# Sequence changes in a minibinder against a Lactobacillaceae phage protein

The target was a phage protein from Lactobacillaceae, possibly a single domain of a longer chain. The binder was an 85-residue minibinder with four helices. Every structure and binding outcome here was computed, and none was measured.

Target sequence: MADNVLMAYHIVHDPDERAKHVLNTKKLYKWRITEKTKGTPVVGNVALVQTQFAKRTPVMIYATKEVANDLSDLQPVKEFTNNRDQETVNQMFDDLMK

Starting binder: DDEEILEGLSFEDLGRNMVNLILRVIDIYESGQDESELQALRRIFRPKRRAARRKARSRRQRRFFRKVVRLFERHYRAALRRIRQ

The two are predicted to dock like this:
Amino acid sequence: MADNVLMAYHIVHDPDERAKHVLNTKKLYKWRITEKTKGTPVVGNVALVQTQFAKRTPVMIYATKEVANDLSDLQPVKEFTNNRDQETVNQMFDDLMK
Amino acid sequence: DDEEILEGLSFEDLGRNMVNLILRVIDIYESGQDESELQALRRIFRPKRRAARRKARSRRQRRFFRKVVRLFERHYRAALRRIRQ
């Protein structure tokens, strides 16, 4: 609820397609998290975001944050996939911290 | 920028981030997904590793840090070997 910006890397396929457009995995891109966005972000999971080329493009979650600025220039996150919930991550963290 | 964000995170937040990244590498090994996803996870892990190293204070935190780094490297190498076979 509080976080409204997703920072993520585009997921780049097959480096053998050298002539094809390769997404820049060295640059973090931003998307707007809205009240319509489904799911909860977990770093390292995949989100589905809108881009100028497709409505549901997979990206890998780097971080989220809350900003007070106008975010109307950012395209929306459609969904956070729920490959791993935060409770599972917290449990493994606690186990390793022992 | 991403350095400012990382400086604002606690050791525990960074630790939880890194733990999920290990779990995602294990998922890639099991699913046989392509190398580009694996490389993206490494790109996410590296700056968080650096920030966590700087923030580790107690013996417990330093031990946790070493375990997490070792686990990530082990699973990353295994996943990479499987993809490249």
């Amino acid at each position: 609820m509080a976080d409204n910006v997703l920072m993520a890397y585009h997921i780049v396929h097959d480096p053998d397609e050298r002539a094809k457009h390769v997404l820049n995995t060295k640059k973090l891109y931003k998307w707007r998290i809205t009240e319509k966005t489904k799911g909860t972000p977990v770093v390292g999971n995949v989100a589905l975001v809108q881009t100028q080329f497709a409505k549901r493009t997979p990206v890998m979650i780097y971080a989220t944050k809350e900003v007070a600025n106008d975010l109307s220039d950012l395209q929306p996150v459609k969904e956070f996939t729920n490959n791993r919930d935060q409770e599972t991550v917290n449990q493994m963290f606690d186990d390793l911290m022992k | 920028d991403d350095e400012e964000i990382l400086e604002g995170l606690s050791f525990e937040d960074l630790g939880r981030n890194m733990v999920n990244l290990i779990l995602r590498v294990i998922d890639i090994y099991e699913s046989g997904q392509d190398e580009s996803e694996l490389q993206a996870l490494r790109r996410i892990f590296r700056p968080k590793r650096r920030a966590a190293r700087r923030k580790a204070r107690s013996r417990r935190q330093r031990r946790f840090f070493r375990k997490v780094v070792r686990l990530f490297e082990r699973h990353y190498r295994a996943a990479l070997r499987r993809i490249r076979q």

The site had two main surfaces. A target helix presented Val89, Met92, Phe93, Leu96 and Met97 to binder helices 2 and 4. Target strands presented Met7, Tyr9, Met60 and Tyr62 to binder helices 1 and 3. Binder helix 2 also ran along the target segment from Val42 to Asn45.

Each trial was compared with the baseline, the best design up to that point.

## Trial 1: R60F

R60F yielded a binder predicted to grip the target about as firmly as the baseline. Binder Arg60, in helix 4, had rested against target Met97, which the phenylalanine only grazed. Binder Lys67 gained a hydrogen bond to the backbone of target Lys98. Aromatic rings often pair well with methionine, but this one made little use of the opportunity. Arg60 stayed.

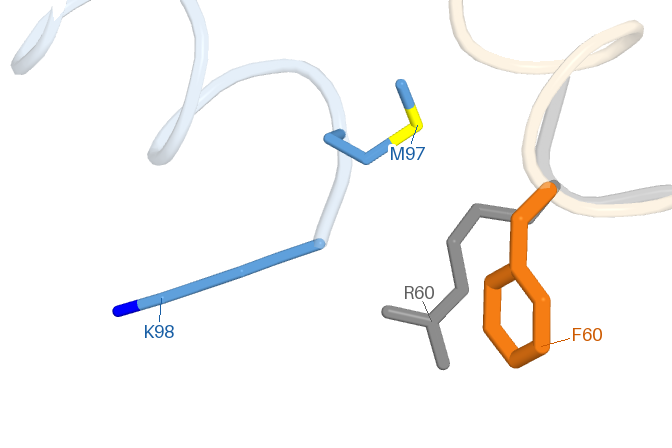
R60F near target Met97 and Lys98, with the old side chain in gray, the new one in orange and target residues in blue. The close-ups each come from a single predicted structure, whose polar contacts are dashed; the description keeps to bonds found in a majority of the models.

## Trial 2: N17K

The complex bearing N17K was predicted to be far looser than the baseline. Binder Asn17, in helix 2, had lain against target Val43. With lysine there, the binder could not be placed reliably. A longer, charged side chain may have been hard to fit beside the valine, though no dependable structure showed this. The change was dropped.

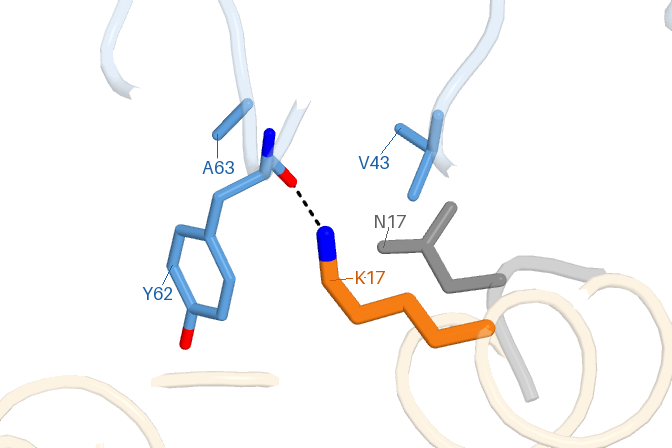
N17K with target Val43, Tyr62 and Ala63.

## Trial 3: L21M

L21M underperformed the baseline in predicted binding. Binder Leu21, in helix 2, had brushed target Val43 and Gly44, whereas methionine made no lasting contact. Nearby, binder Arg24 lost its backbone hydrogen bond to target Gly44 and its contact with Gly44 and Asn45, although binder Leu6 reached target Tyr62. The branched leucine may have helped seat this part of the helix, and it was retained.

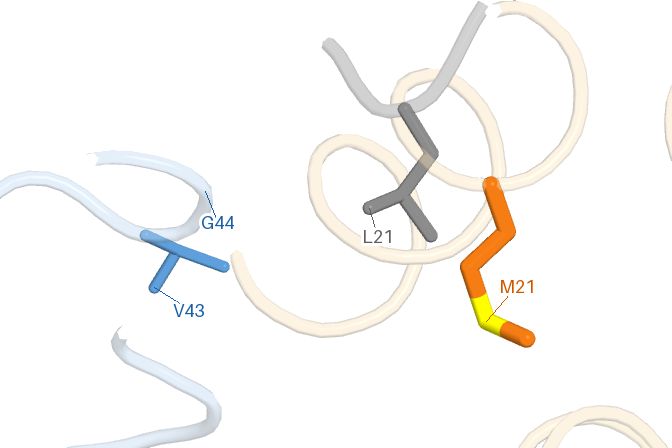
L21M beside target Val43 and Gly44.

## Trial 4: I5E + K67R

With I5E + K67R, the binder was predicted to bind more tightly. Binder Ile5, in helix 1, had touched only target Met7. Glutamate kept that contact, reached target Leu28, formed salt bridges with Lys30 and Lys65, and made a backbone hydrogen bond with Lys65. In helix 4, Arg67 preserved the lysine's hydrogen bond to the target Leu96 backbone, added one to the Lys98 backbone and leaned against Leu96.

Binder Asp2 also gained hydrogen bonds with target Tyr9 and Tyr62, and Leu6 met Tyr62. Binder Asn20 and Arg24 gave up some contact with target Asn45, and Ser36 lost its bond to target Val12. An acid suited the target's lysines, and arginine offered extra donors to exposed backbone, but their contributions could not be separated. Both entered the baseline.

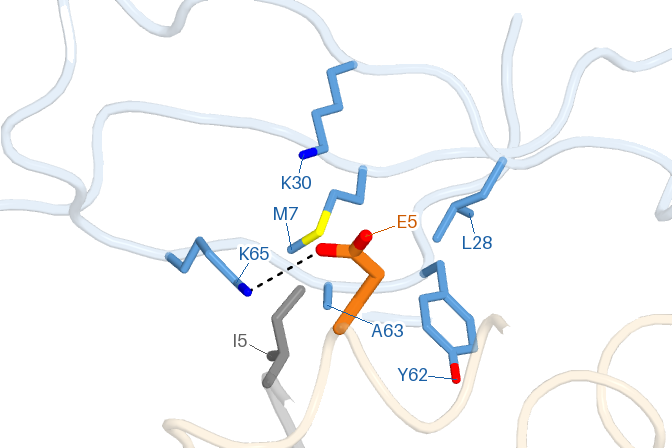
I5E among target Met7, Leu28, Lys30 and Lys65.

## Trial 5: R16L + F64L

For R16L + F64L, predicted affinity fell sharply. Binder Arg16, in helix 2, had hydrogen-bonded to target Asn90 and lain along Phe93. Binder Phe64, in helix 4, had covered target Phe93, Leu96 and Met97. The variant had no trustworthy bound arrangement. Leucine could not supply the arginine's hydrogen bond, and both changes trimmed side chains around Phe93, so either or both may have mattered. Neither was kept.

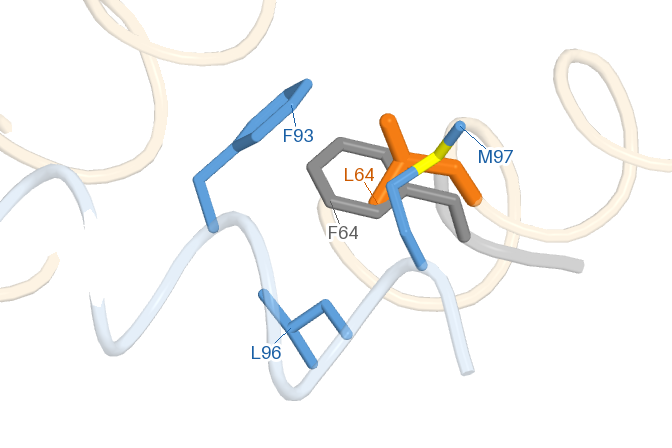
F64L facing target Phe93, Leu96 and Met97.

## Trial 6: L21R

The L21R variant was predicted to be a much worse binder than the baseline. Binder Leu21 sat against target Val43 in the baseline, and arginine left the binding geometry uncertain. Charge beside a valine could have been costly, but neutral methionine had also fared poorly here. Together, the variants suggested a preference for leucine's compact, branched shape. The baseline stood.

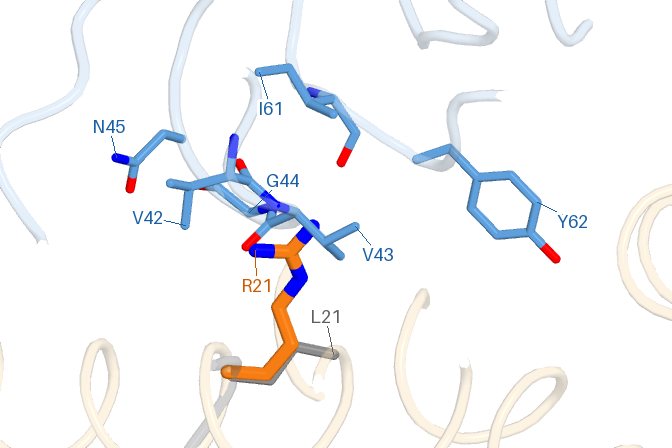
L21R, laid onto the earlier design's pose, near target Val42, Val43, Gly44 and Asn45.

## Trial 7: D2L + R24F

D2L + R24F yielded a binder expected to grip far less firmly. Binder Asp2, in helix 1, had hydrogen-bonded to target Tyr9, made a backbone hydrogen bond with Tyr62, and touched both tyrosines and Leu28. Binder Arg24, in helix 2, had hydrogen-bonded to target Asn45. No convincing complex emerged. Both replacements removed side-chain hydrogen bonding, a plausible cause that could not be assigned to either position. The pair was discarded.

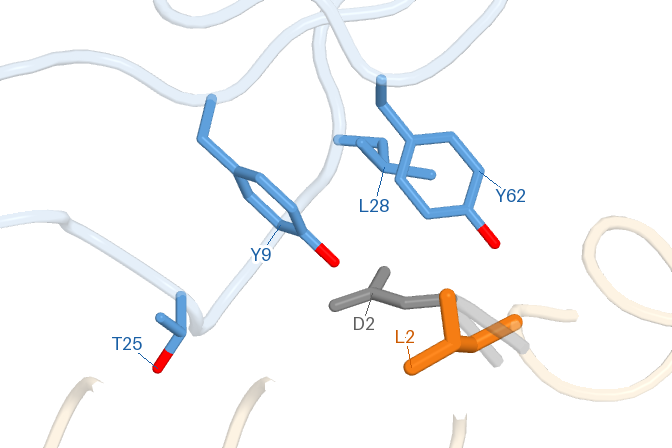
D2L with target Tyr9, Thr25, Leu28 and Tyr62.

## Trial 8: R43H

The complex bearing R43H was predicted to be tighter than the baseline. Binder Arg43, in helix 3, had contacted target Thr25. Histidine kept that contact and also met target Tyr9, which its compact ring may have suited. The arginine had been close to target Lys26 in the starting design, so a mostly neutral side chain might also have eased repulsion. His43 was carried forward.

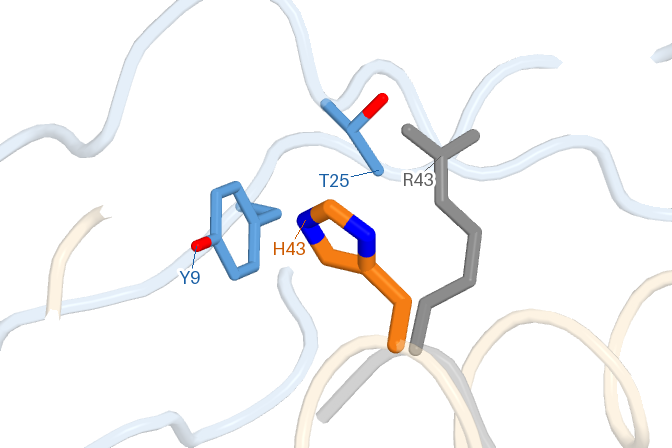
R43H beside target Tyr9 and Thr25.

## Trial 9: N20Y + F64L

N20Y + F64L fell below the baseline in predicted binding. Binder Asn20, in helix 2, had sat against target Val42 and Val89, and tyrosine added Val43. Leu64 reached the same target residues as Phe64 had. However, binder Phe11 lost target Met97, and binder Ile22 lost target Met92. The bulky tyrosine may have nudged helix 2 away, though the smaller leucine could also have contributed. Both changes were dropped.

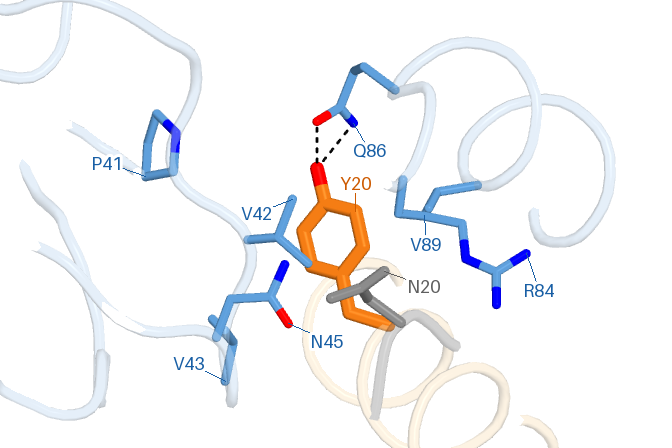
N20Y among target Val42, Val43, Asn45 and Val89.

## Trial 10: I26R + A40L

With I26R + A40L, the binder was predicted to bind far more tightly. Binder position 26, in helix 2, made no persistent target contact as either isoleucine or arginine. In helix 3, Ala40 had touched target Leu23 and Met60, while the larger Leu40 met target Tyr9 and Met60.

Binder Asn20 regained its hydrogen bond to target Asn45, and Arg24 exchanged its own bond to Asn45 for close contact with Gly44 and Asn45. Binder Glu5 lost its contact with target Leu28 and its backbone bond with Lys65. Fuller coverage of the hydrophobic strand surface was a plausible explanation, but Arg26 could have acted indirectly, and neither change was tested alone. Both joined the baseline.

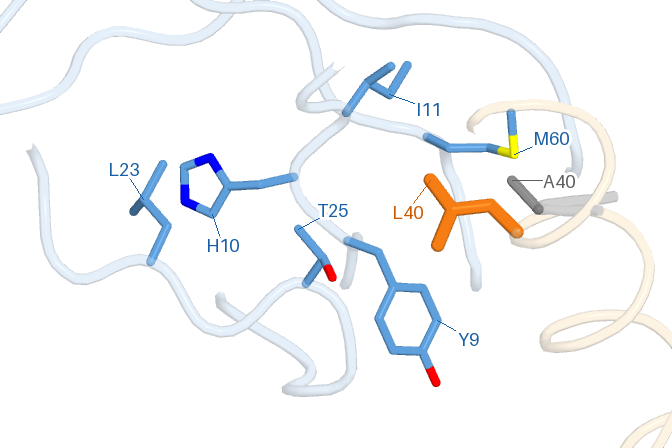
A40L near target Tyr9, Ile11, Leu23 and Met60.

## Trial 11: R67Q + V68S

For R67Q + V68S, predicted affinity held about steady. In helix 4, Gln67 lacked the arginine's hydrogen bonds to the backbone of target Leu96 and Lys98, and only skimmed Leu96. Binder position 68 brushed Leu96 as either valine or serine. Binder Glu5 recovered its backbone bond with target Lys65, while Phe11 lost target Met97. The bonds at this exposed edge appeared dispensable in this combination. The baseline was unchanged.

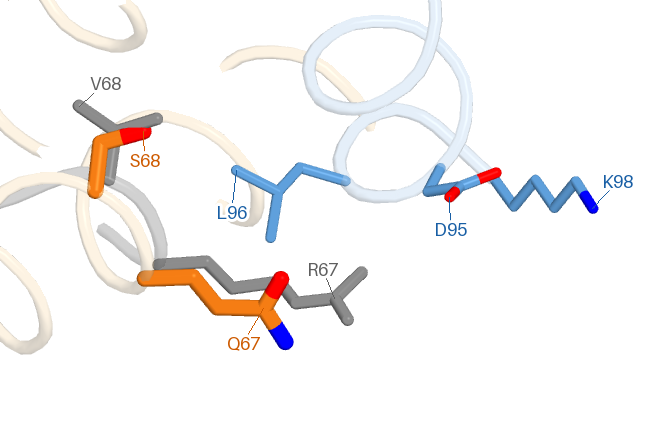
R67Q + V68S beside target Asp95, Leu96 and Lys98.

## Trial 12: S31A

In the predictions, S31A looked neither better nor worse than the baseline. Binder position 31, in helix 2, had no regular target contact before or after. Binder Ser36 gained a hydrogen bond to target His13 without evident benefit. Losing a hydroxyl outside the interface seemed to matter little, and Ser31 stayed.

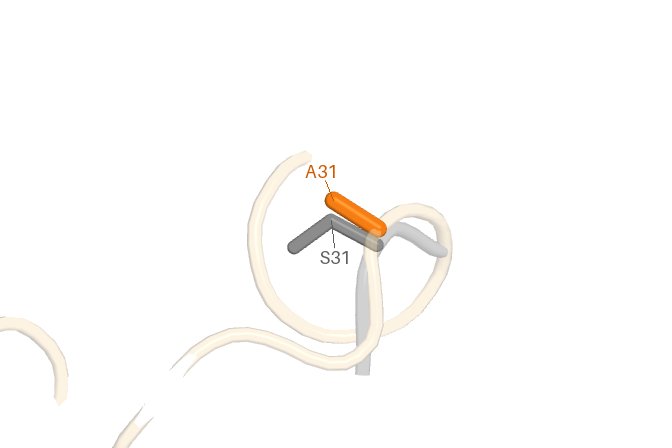
S31A, with no target residue close enough to be drawn.

## Trial 13: K48Y + F64L

K48Y + F64L yielded a binder expected to grip about as firmly as the baseline. In helix 3, Tyr48 reproduced the lysine's contacts with target Val43 and Tyr62, including the hydrogen bond to the Tyr62 backbone. Leu64 again covered target Phe93, Leu96 and Met97, while binder Phe11 lost Met97. The pair was not adopted. Its tolerance of Leu64 cast suspicion on R16L and N20Y in the earlier pairs, although the baselines differed.

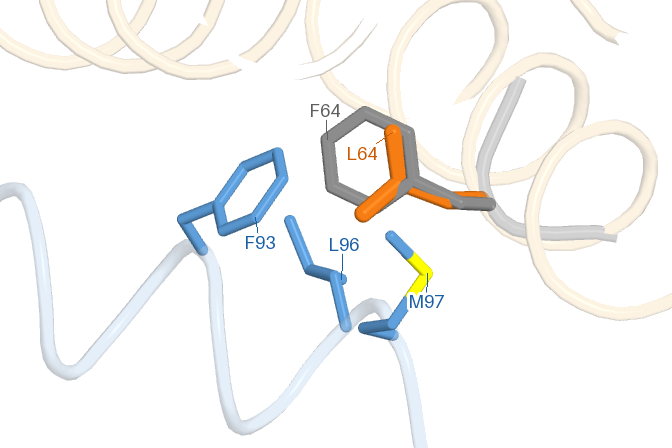
F64L with target Phe93, Leu96 and Met97.

## Trial 14: F64N + R67K

The complex bearing F64N + R67K was predicted to be about as tight as the baseline. Binder Asn64 retained target Met97 but lost Phe93 and Leu96. Lys67 kept the arginine's contact and backbone bond with target Leu96, but not the bond with Lys98.

Binder Phe11, Ile22 and Arg24 lost contact with target Met97, Met92 and Asn45, respectively, and binder Arg26 approached the like-charged target Arg84. In return, binder Arg16 settled against target Asn90, and Ser36 bonded to target His13. The contacts did not readily explain why so much loss was tolerated. Neither change was kept.

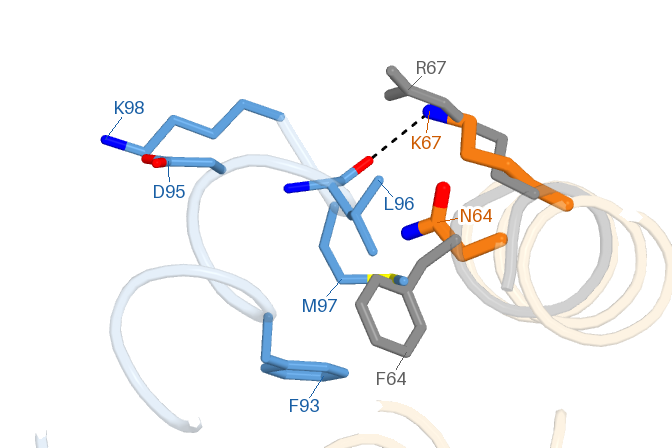
F64N + R67K near target Phe93, Leu96, Met97 and Lys98.

## Trial 15: S36A

S36A roughly matched the baseline in predicted binding. Binder position 36, in helix 3, only grazed target Val12 and His13 as either serine or alanine, and binder Ile22 lost target Met92. The serine's hydrogen bonds had come and gone between designs, consistent with a minor role for its hydroxyl. Ser36 remained.

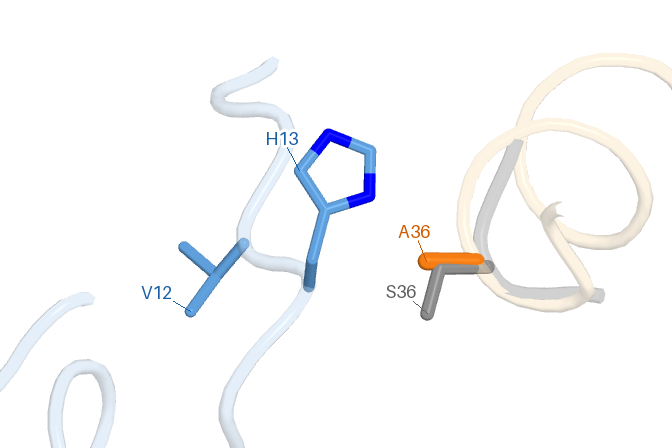
S36A beside target Val12 and His13.

## Trial 16: D1S

With D1S, the binder was predicted to bind much as before. Neither aspartate nor serine at the binder's N-terminus made sustained contact with the target, so this charge probably contributed little. The change was not adopted.

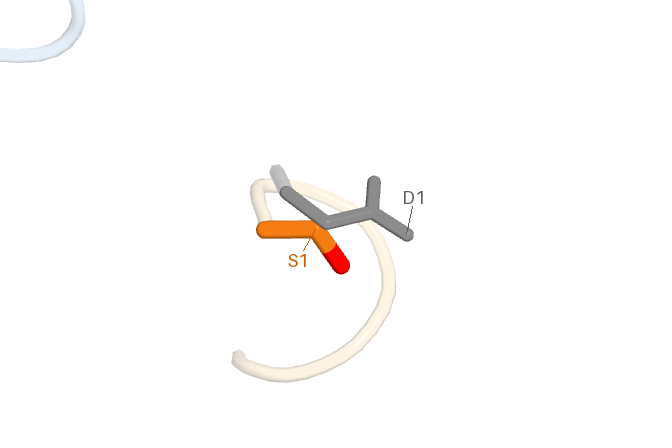
D1S, with no target residue within drawing range.

## The final design

The best design came from trial 10 and carried I5E + I26R + A40L + R43H + K67R. It was predicted to bind far better than the starting design, with a confidently modelled interface.

Final binder: DDEEELEGLSFEDLGRNMVNLILRVRDIYESGQDESELQLLRHIFRPKRRAARRKARSRRQRRFFRRVVRLFERHYRAALRRIRQ

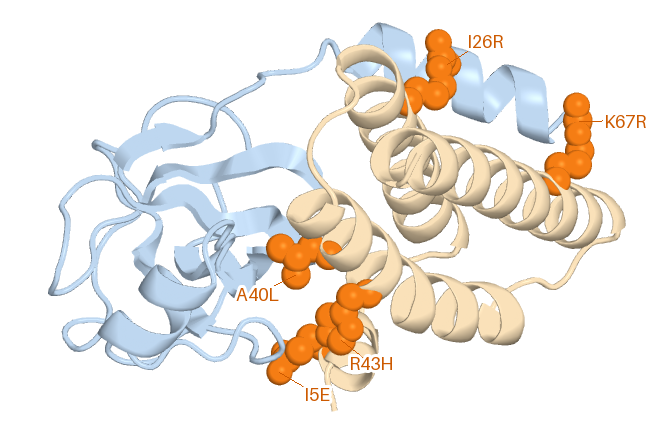
The whole final complex, with the target in pale blue, the binder in pale orange and side chains that differ from the start as orange spheres.

## What this target wants from a binder

The predictions favored a closely fitted binder helix 2. Its Val19 and Leu23 covered the hydrophobic face around target Val89 and Met92, and Asp27 paired with target Arg84, though these positions were never varied. Along target Val42 to Asn45, the preferred binder residues were small, polar Asn17 and Asn20 and branched Leu21. Arg16 and Arg24 supplied hydrogen bonds to target Asn90 and the Gly44 backbone.

Over target Tyr9, Met60 and Tyr62, the favored designs placed hydrophobic binder residues Leu40, Leu41 and Ile44, with a compact histidine at 43. Leu40 arrived together with Arg26, so its share was uncertain. In helix 1, they had Asp2 bonding to target Tyr9 and Glu5 pairing with target Lys65. Helix 4 covered target Leu96 and Met97 but tolerated varied side chains at 60, 64, 67 and 68, as did binder positions 1, 31, 36 and 48.

The predictions argued against lysine at binder position 17 and methionine or arginine at 21. With less certainty, because the changes came in pairs, they also disfavored tyrosine at 20 and hydrophobic replacements for the hydrogen-bonding side chains at 2, 16 and 24.